The starting design was a 66-residue minibinder that lay across a broad face of its target, a DUF2199 domain-containing protein.

Target sequence: MSDNIKFKCSCCGEIHEEWPALTFISPDNYNCLSEEDKKSIGYIDSDFCTINHSDQIDRFIRCTLTQKVNDHCEDLEYGLWVSLSEKSYVDYEKNFNNECEEKGYFGWLCNDIIDYDFSESIPMNVITRNDGQRPELIPHKDFDHPFVKDYYNGISKKEAERRISNMLEIVNKNEIENEEAKKRKWWKIW

Starting binder: RRRRPARVQQMDLEEFREFMANGGSTADEDVVEVDDDVLEDNPLLGAPYNKKGLTDEELLAEFLAR

In silico complex, binder last:
Amino acid sequence: MSDNIKFKCSCCGEIHEEWPALTFISPDNYNCLSEEDKKSIGYIDSDFCTINHSDQIDRFIRCTLTQKVNDHCEDLEYGLWVSLSEKSYVDYEKNFNNECEEKGYFGWLCNDIIDYDFSESIPMNVITRNDGQRPELIPHKDFDHPFVKDYYNGISKKEAERRISNMLEIVNKNEIENEEAKKRKWWKIW
Amino acid sequence: RRRRPARVQQMDLEEFREFMANGGSTADEDVVEVDDDVLEDNPLLGAPYNKKGLTDEELLAEFLAR
Repeated sequence: MSDNIKFKCSCCGEIHEEWPALTFISPDNYNCLSEEDKKSIGYIDSDFCTINHSDQIDRFIRCTLTQKVNDHCEDLEYGLWVSLSEKSYVDYEKNFNNECEEKGYFGWLCNDIIDYDFSESIPMNVITRNDGQRPELIPHKDFDHPFVKDYYNGISKKEAERRISNMLEIVNKNEIENEEAKKRKWWKIW
Repeated sequence: RRRRPARVQQMDLEEFREFMANGGSTADEDVVEVDDDVLEDNPLLGAPYNKKGLTDEELLAEFLAR
């Protein structure tokens, strides 16, 4: 991120860079599919994902989550995928382009955030927004999990910066590997 | 390696409320191990704002052009 935008913060008066959002291309369930299965039973676009298993259909939507940061003027933004029931998914899809009021759905988090243990599914309130914005996720407050506790208590600025740096390292590694894979595919076409 | 649920959780809100009221039995979720390398190709950086209909790459490009 060599050309970050800097601004003088109206909240603290300090000049600092805006934080990126930490996002995921797809639900982990889709990401873990083989390339063959992605083509045969999977579907994904910028906001929707489905997986057509023989015995069930998994339905996901792209949402946001705002992690409170206690000692900084910015909060840490996440882009995350959640699964929905068929009823909620169909209702959201029907109203995707013409939302007149906020709606609430119930869903389950489908991305792993580093350094948390997600062997247990995390329940989410899914709150739709107006003006072409993606829904906001609010974890169920009483669910006993460190991610949920950190959401409601907030994290330090130092911890937020650590998570951003960690994600930057992963993304940079992926960019290097993807460029190499593209070069190999390109010449193999010959 | 990371452990994660093998299947998408199917409880709806009412079932979840009953689950929590009964102390949250853990017996039924199967887990699988997933190679960290598989999960490491999914992360991406995005713009600090969100707009339906655009990928995170497109949003970031739009943000950086401002």

All structures described here, and every gain, loss or tie, were estimated by computation rather than measured.

At the centre of the interface, binder residues N42, L44 and G46 paired their backbone with that of the target's I25, T23 and A21. The binder's M11, L13 and F16 covered an aromatic patch around the target's F106 and W108, while its loop from N50 to L54 lay against the target's R134.

## Mutant 1: N42→H

The binder's N42, which hydrogen-bonded to the target's I25, S26 and D28 and touched F24 and N31, became histidine. The mutant came out far behind in the prediction and could not be placed reliably on the target. A bulkier ring probably could not reproduce the small amide's hydrogen bonds.

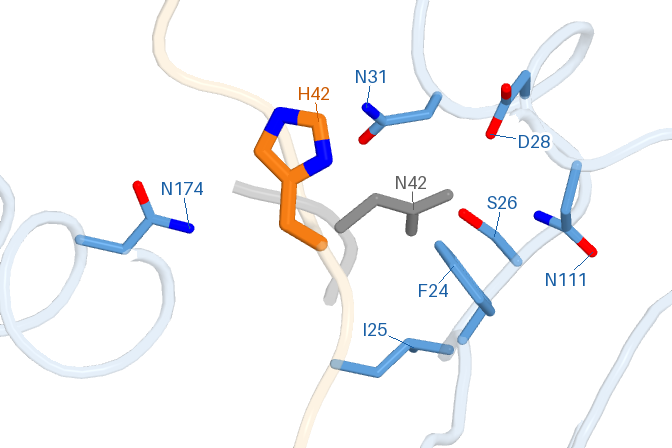
N42→H near the target's I25, S26 and D28, with the old side chain gray, the new one orange and target residues blue. Throughout, dashed lines are the polar contacts of just the one model drawn; a bond that most other predictions lack is treated as absent in the text.

## Mutant 2: D41→S, N42→Y, L64→K

This mutant put tyrosine in the binder's N42 hydrogen-bonding site, serine at D41, which bonded to the target's N31, and lysine at L64, which had no lasting contact. Together they were predicted to weaken binding greatly. Y42 merely rested against the target's I25, and the other two held nothing. Lost hydrogen bonds were a plausible cause, though no edit was isolated.

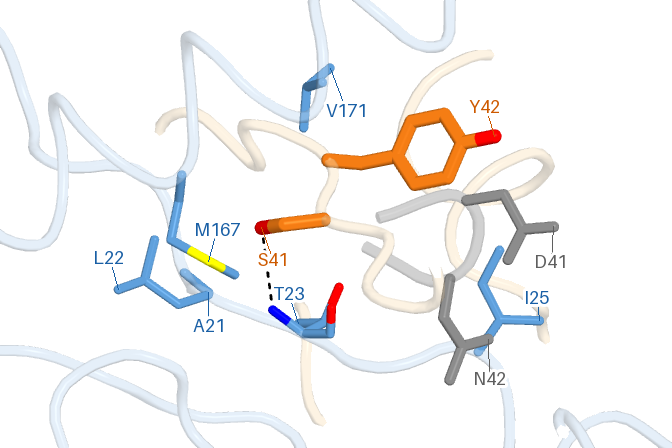
N42→Y and D41→S near the target's T23 and I25, with the old binder overlaid on the new pose.

## Mutant 3: L59→R

Arginine replaced the binder's L59, a helix residue that only grazed the target's R134. Predicted binding weakened sharply, and no dependable pose emerged. So faint a contact hardly explained this; the charge may have disturbed the binder's own packing.

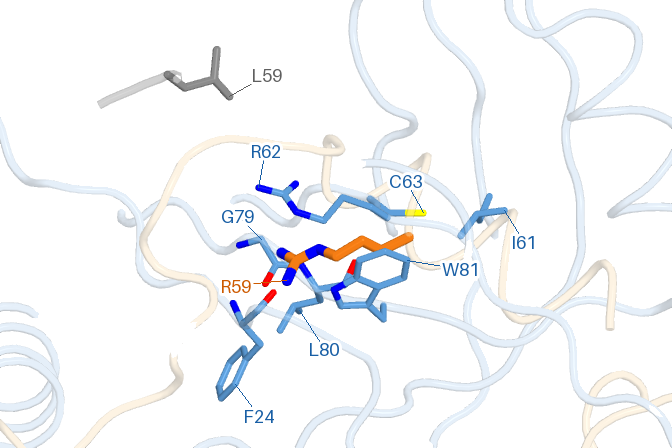
L59→R overlaid on the earlier pose, with the target's F24, R62 and W81.

## Mutant 4: D41→P

The binder's D41, hydrogen-bonded to the target's N31, became proline. This came out far behind in the prediction, with its placement uncertain. Proline lacks a backbone NH and may have distorted the helix carrying the binder's N42.

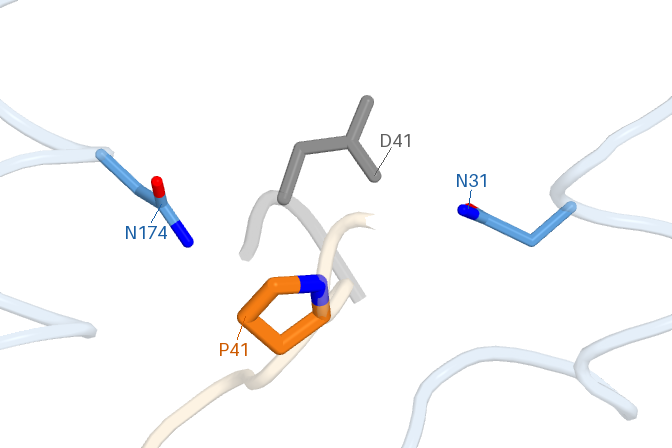
D41→P overlaid on the earlier pose, with the target's N31 and N174.

## Mutant 5: D56→E

The binder's D56 formed a salt bridge with the target's R62 and a hydrogen bond with T23. Lengthening it to glutamate was predicted to weaken binding greatly. E56 kept neither partner, and contacts with the target's M167, I170 and N174 were lost elsewhere. Since the charge was unchanged, reach probably mattered.

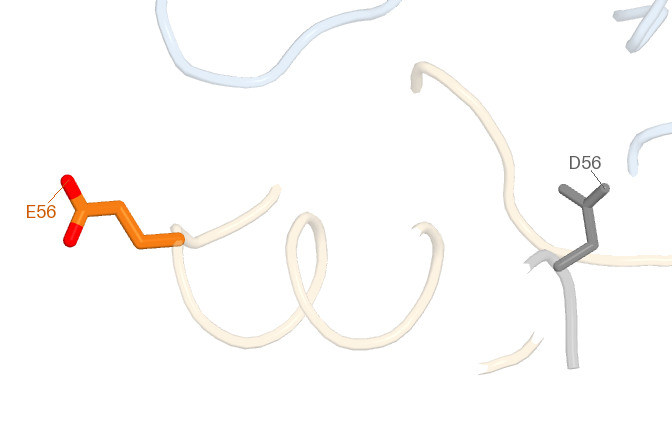
D56→E with the old binder overlaid on the new pose and no target residue close enough to draw.

## Mutant 6: R66→N

The binder's last residue, R66, had no persistent target partner and was changed to asparagine. The mutant fell far behind in the prediction and lacked a trustworthy pose. The contacts offered no explanation.

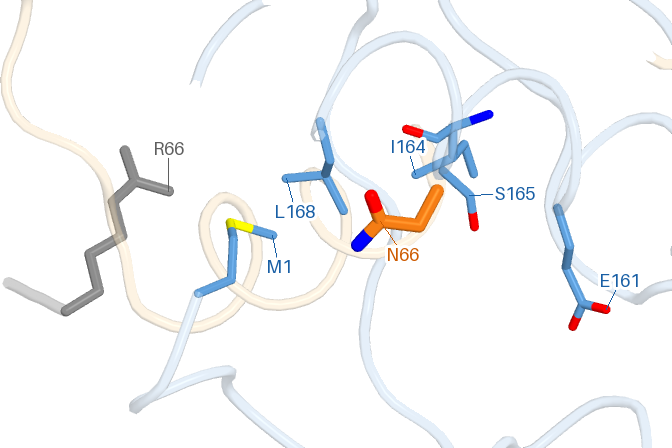
R66→N overlaid on the earlier pose, with the target's E161, I164 and L168.

## Mutant 7: V38→L

Leucine replaced the binder's V38, which touched the target's C32 and bonded to N31 through its backbone. The edit was predicted to weaken binding severely, leaving the pose unresolved. Leucine's longer, differently branched shape may have fitted poorly.

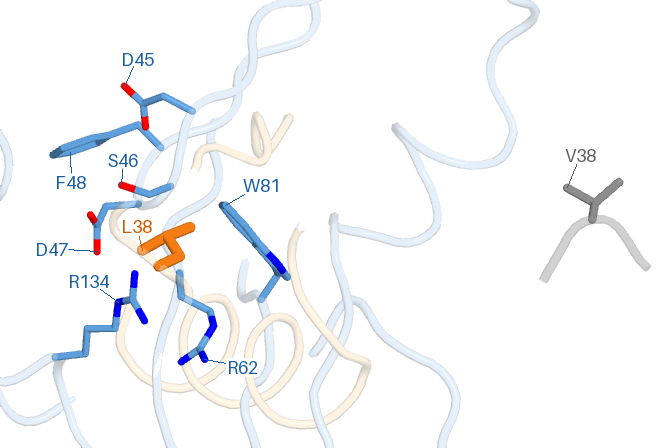
V38→L overlaid on the earlier pose, with the target's D47, F48 and R62.

## Mutant 8: F16→Y

The binder's F16, nestled among the target's F106, W108, P123, H140 and F143, became tyrosine. This came out ahead in the prediction and replaced the start as the best design so far. Y16 retained the target's F106, W108 and P123 but left H140 and F143. The ring apparently still suited the aromatic patch, but no new hydrogen bond accounted for the gain.

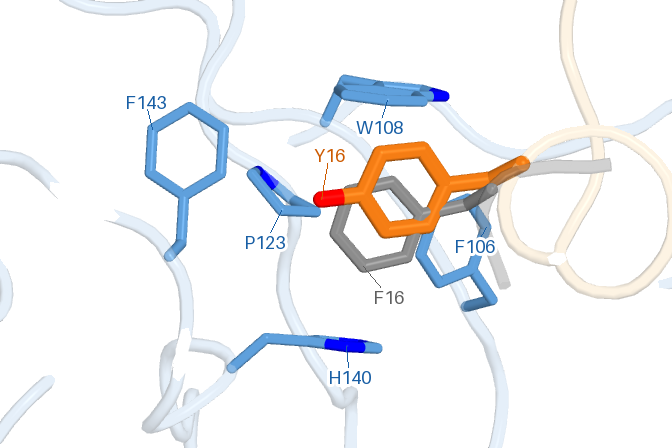
F16→Y among the target's F106, W108, P123, H140 and F143.

## Mutant 9: Y49→L

Leucine replaced the binder's Y49, a loop residue with no stable target contact. Predicted binding was about unchanged, and the edit was not kept. L49 found no partner either, suggesting that the ring contributed little in this design.

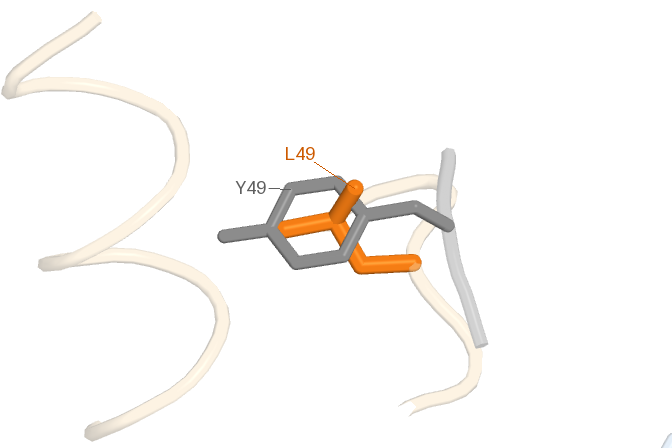
Y49→L, with no target residue close enough to draw.

## Mutant 10: A47→P

The binder's A47, which brushed the target's A21, became proline. In the prediction it came out far behind the best design so far. P47 made the same light contact, but the binder's distant R2 and R4 lost salt bridges to the target's D112 and D28. A stiffer backbone may have shifted the binder's seating in this sequence context.

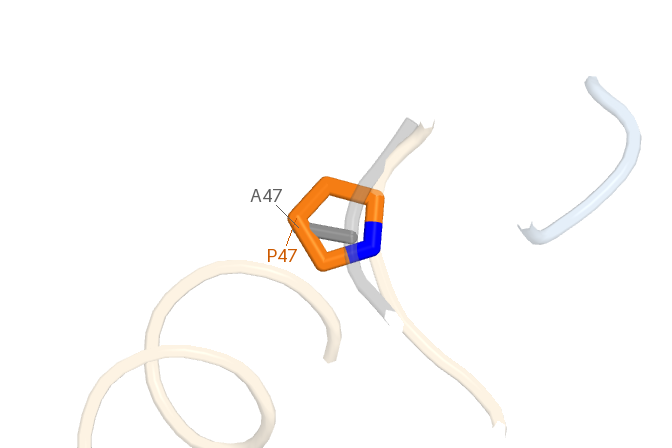
A47→P, with no target residue near enough to show.

## Mutant 11: L44→K

The binder's L44 paired its backbone with the target's T23 and leaned on I25. Lysine here was predicted to weaken binding greatly and gave no reliable pose. A charged side chain probably suited this nonpolar contact poorly.

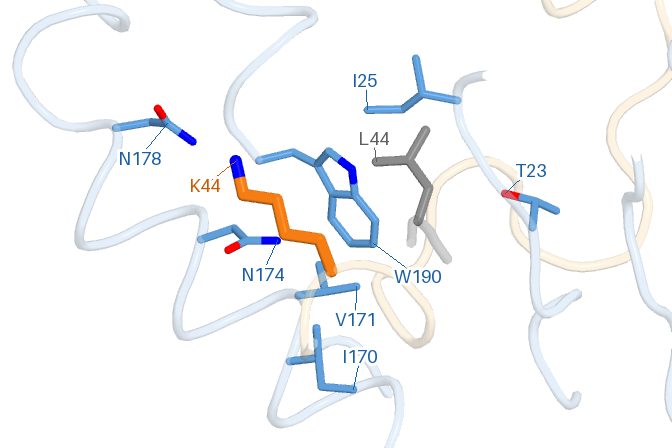
L44→K overlaid on the earlier pose, with the target's T23, I25 and V171.

## Mutant 12: V8→P, A47→P, N50→Q

Prolines replaced the binder's V8, which touched the target's N29, D58 and F60, and A47, which skimmed the target's A21. Glutamine replaced the binder's N50, which lay against the target's T64, Q133 and R134. The combination was predicted to strengthen binding, and all three edits joined Y16 in the best design so far.

P8 kept valine's partners, P47 lightly met the target's A21 and W190, and Q50 gained backbone and side-chain hydrogen bonds to the target's R134. Those bonds may have helped, but no single edit could be credited. A47→P had been costly alone, so its effect seemed to be altered or outweighed by its companions.

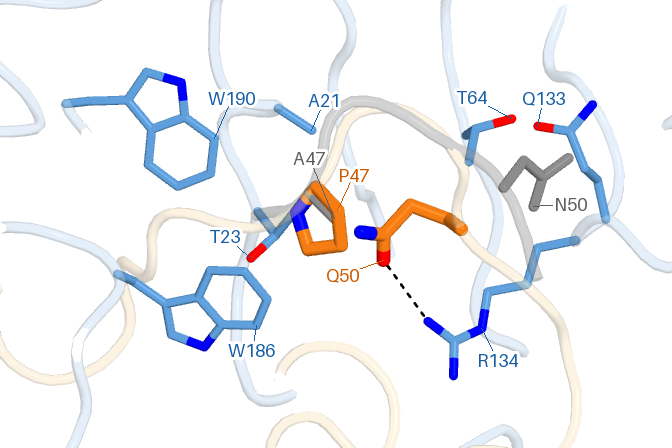
N50→Q and A47→P near the target's A21, T64, Q133 and R134.

## Mutant 13: P43→M

Methionine replaced the binder's P43, which sat against the target's F24, M167 and I170. The mutant came out ahead in the prediction and became the best design so far. M43 touched the same residues, and its flexible, nonpolar side chain may have filled that hydrophobic site better.

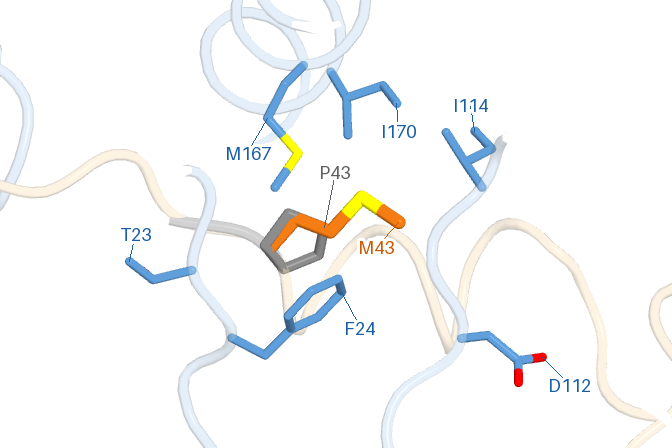
P43→M beside the target's F24, M167 and I170.

## Mutant 14: G53→L

The binder's G53, whose backbone bonded to the target's D47, became leucine. This was predicted to weaken binding, even though L53 kept the bond and added contact with the target's F96. The loop may have needed a conformation that glycine adopts more easily.

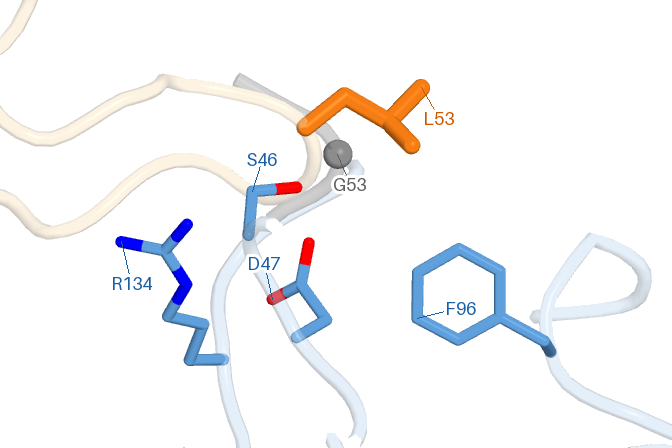
G53→L near the target's D47, F96 and R134.

## Mutant 15: N42→K, Q50→N, L64→D

The binder's N42, still bonded to the target's I25, S26 and D28, became lysine. Its Q50, bonded to the target's Q133 and R134, reverted to asparagine, and its L64, just reaching the target's I189, became aspartate. The trio came out behind in the prediction.

N50 preserved glutamine's contacts, and D64 had none. K42 kept the backbone pairing but lost the bonds to the target's S26 and D28, a likely though unisolated cause that fitted the earlier replacements here.

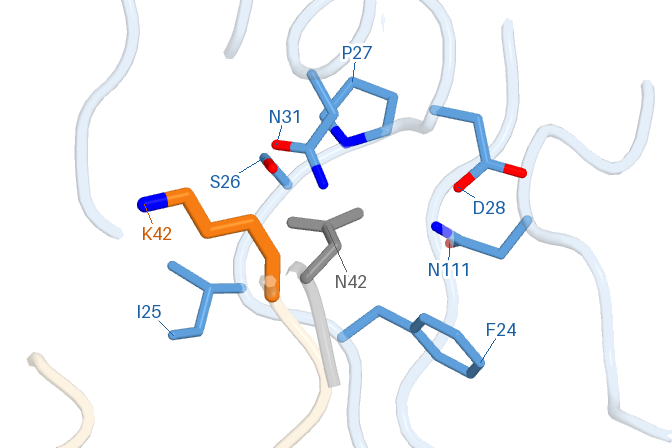
N42→K near the target's I25, S26, D28 and N31.

## Mutant 16: M11→F, D12→L, V38→M

Phenylalanine, leucine and methionine replaced the binder's M11, D12 and V38. M11 and V38 had made backbone hydrogen bonds to the target's W108 and N31 respectively, while D12 had grazed the target's S85 and F106. The set was predicted to weaken binding.

F11 touched the target's F106 and W108 but lost its hydrogen bond, L12 met the target's K87, and M38 kept its bond and reached the target's C32. Added packing perhaps failed to repay lost polar contacts, though the edits could not be separated.

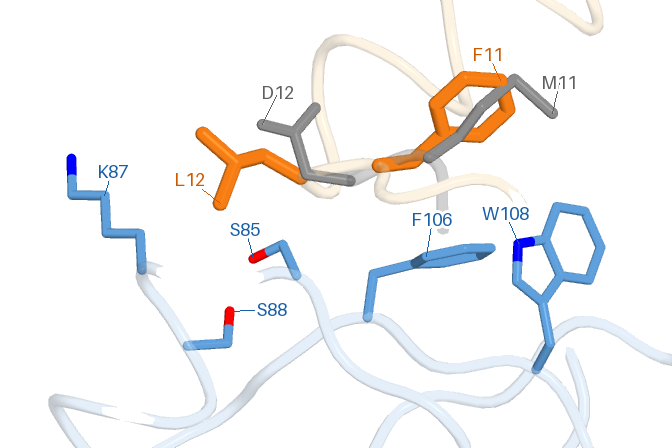
M11→F and D12→L near the target's K87, F106 and W108.

## Mutant 17: L13→Y, Y16→I, L44→V

The binder's L13, against the target's F106, became tyrosine, and its Y16, on the same aromatic patch, became isoleucine. Its L44, beside the target's T23 and I25, became valine. The mutant came out far behind in the prediction.

Y13 gained hydrogen bonds to the target's Y105 and N125, V44 preserved the strand pairing, and I16 no longer reached the target's P123. Losing the ring at binder position 16 was one possible cause among the three edits.

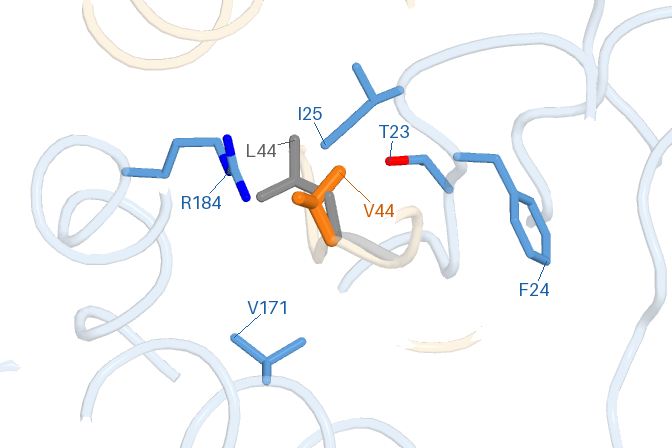
L44→V beside the target's T23, F24 and I25.

## The final design and what the predictions favored

The best design overall was mutant 13, carrying V8→P, F16→Y, P43→M, A47→P and N50→Q. It came out far ahead of the start in the prediction, with a confidently modelled interface.

Final binder: RRRRPARPQQMDLEEYREFMANGGSTADEDVVEVDDDVLEDNMLLGPPYQKKGLTDEELLAEFLAR

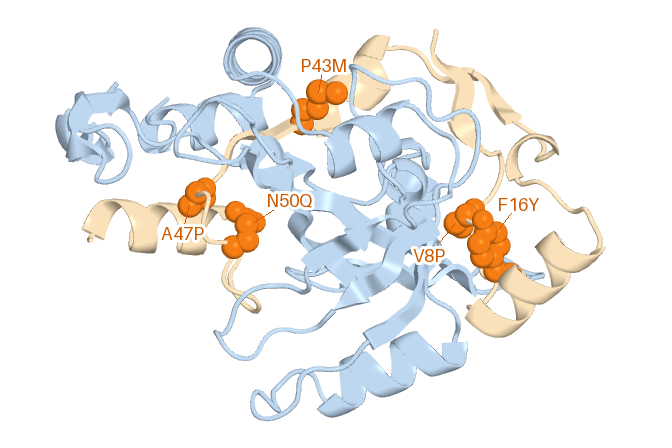
The final complex, with the target pale blue, the binder pale orange and side chains that differ from the start as orange spheres.

The predictions favored a binder strand paired with the target's A21 to I25, with asparagine at binder position 42 bonding to the target's S26 and D28. Beside it they favored nonpolar side chains: methionine at 43 against the target's F24, M167 and I170, and leucine at 44 against its I25. Elsewhere on the binder, they favored an aromatic ring at 16, preferably tyrosine, for the target's F106 and W108, and a short aspartate at 56 for its R62. An amide at binder position 50 bonded to the target's R134, although glutamine there was favored only as a set with prolines at 8 and 47.

The predictions argued against larger side chains at binder positions 38, 42, 53 and 56, positive charge at 44 or 59, proline at 41 or on its own at 47, and, for unclear reasons, asparagine at 66. Extra contacts alone did not ensure a predicted gain, and the favored designs all preserved the central backbone pairing and the hydrogen bonds of the binder's N42.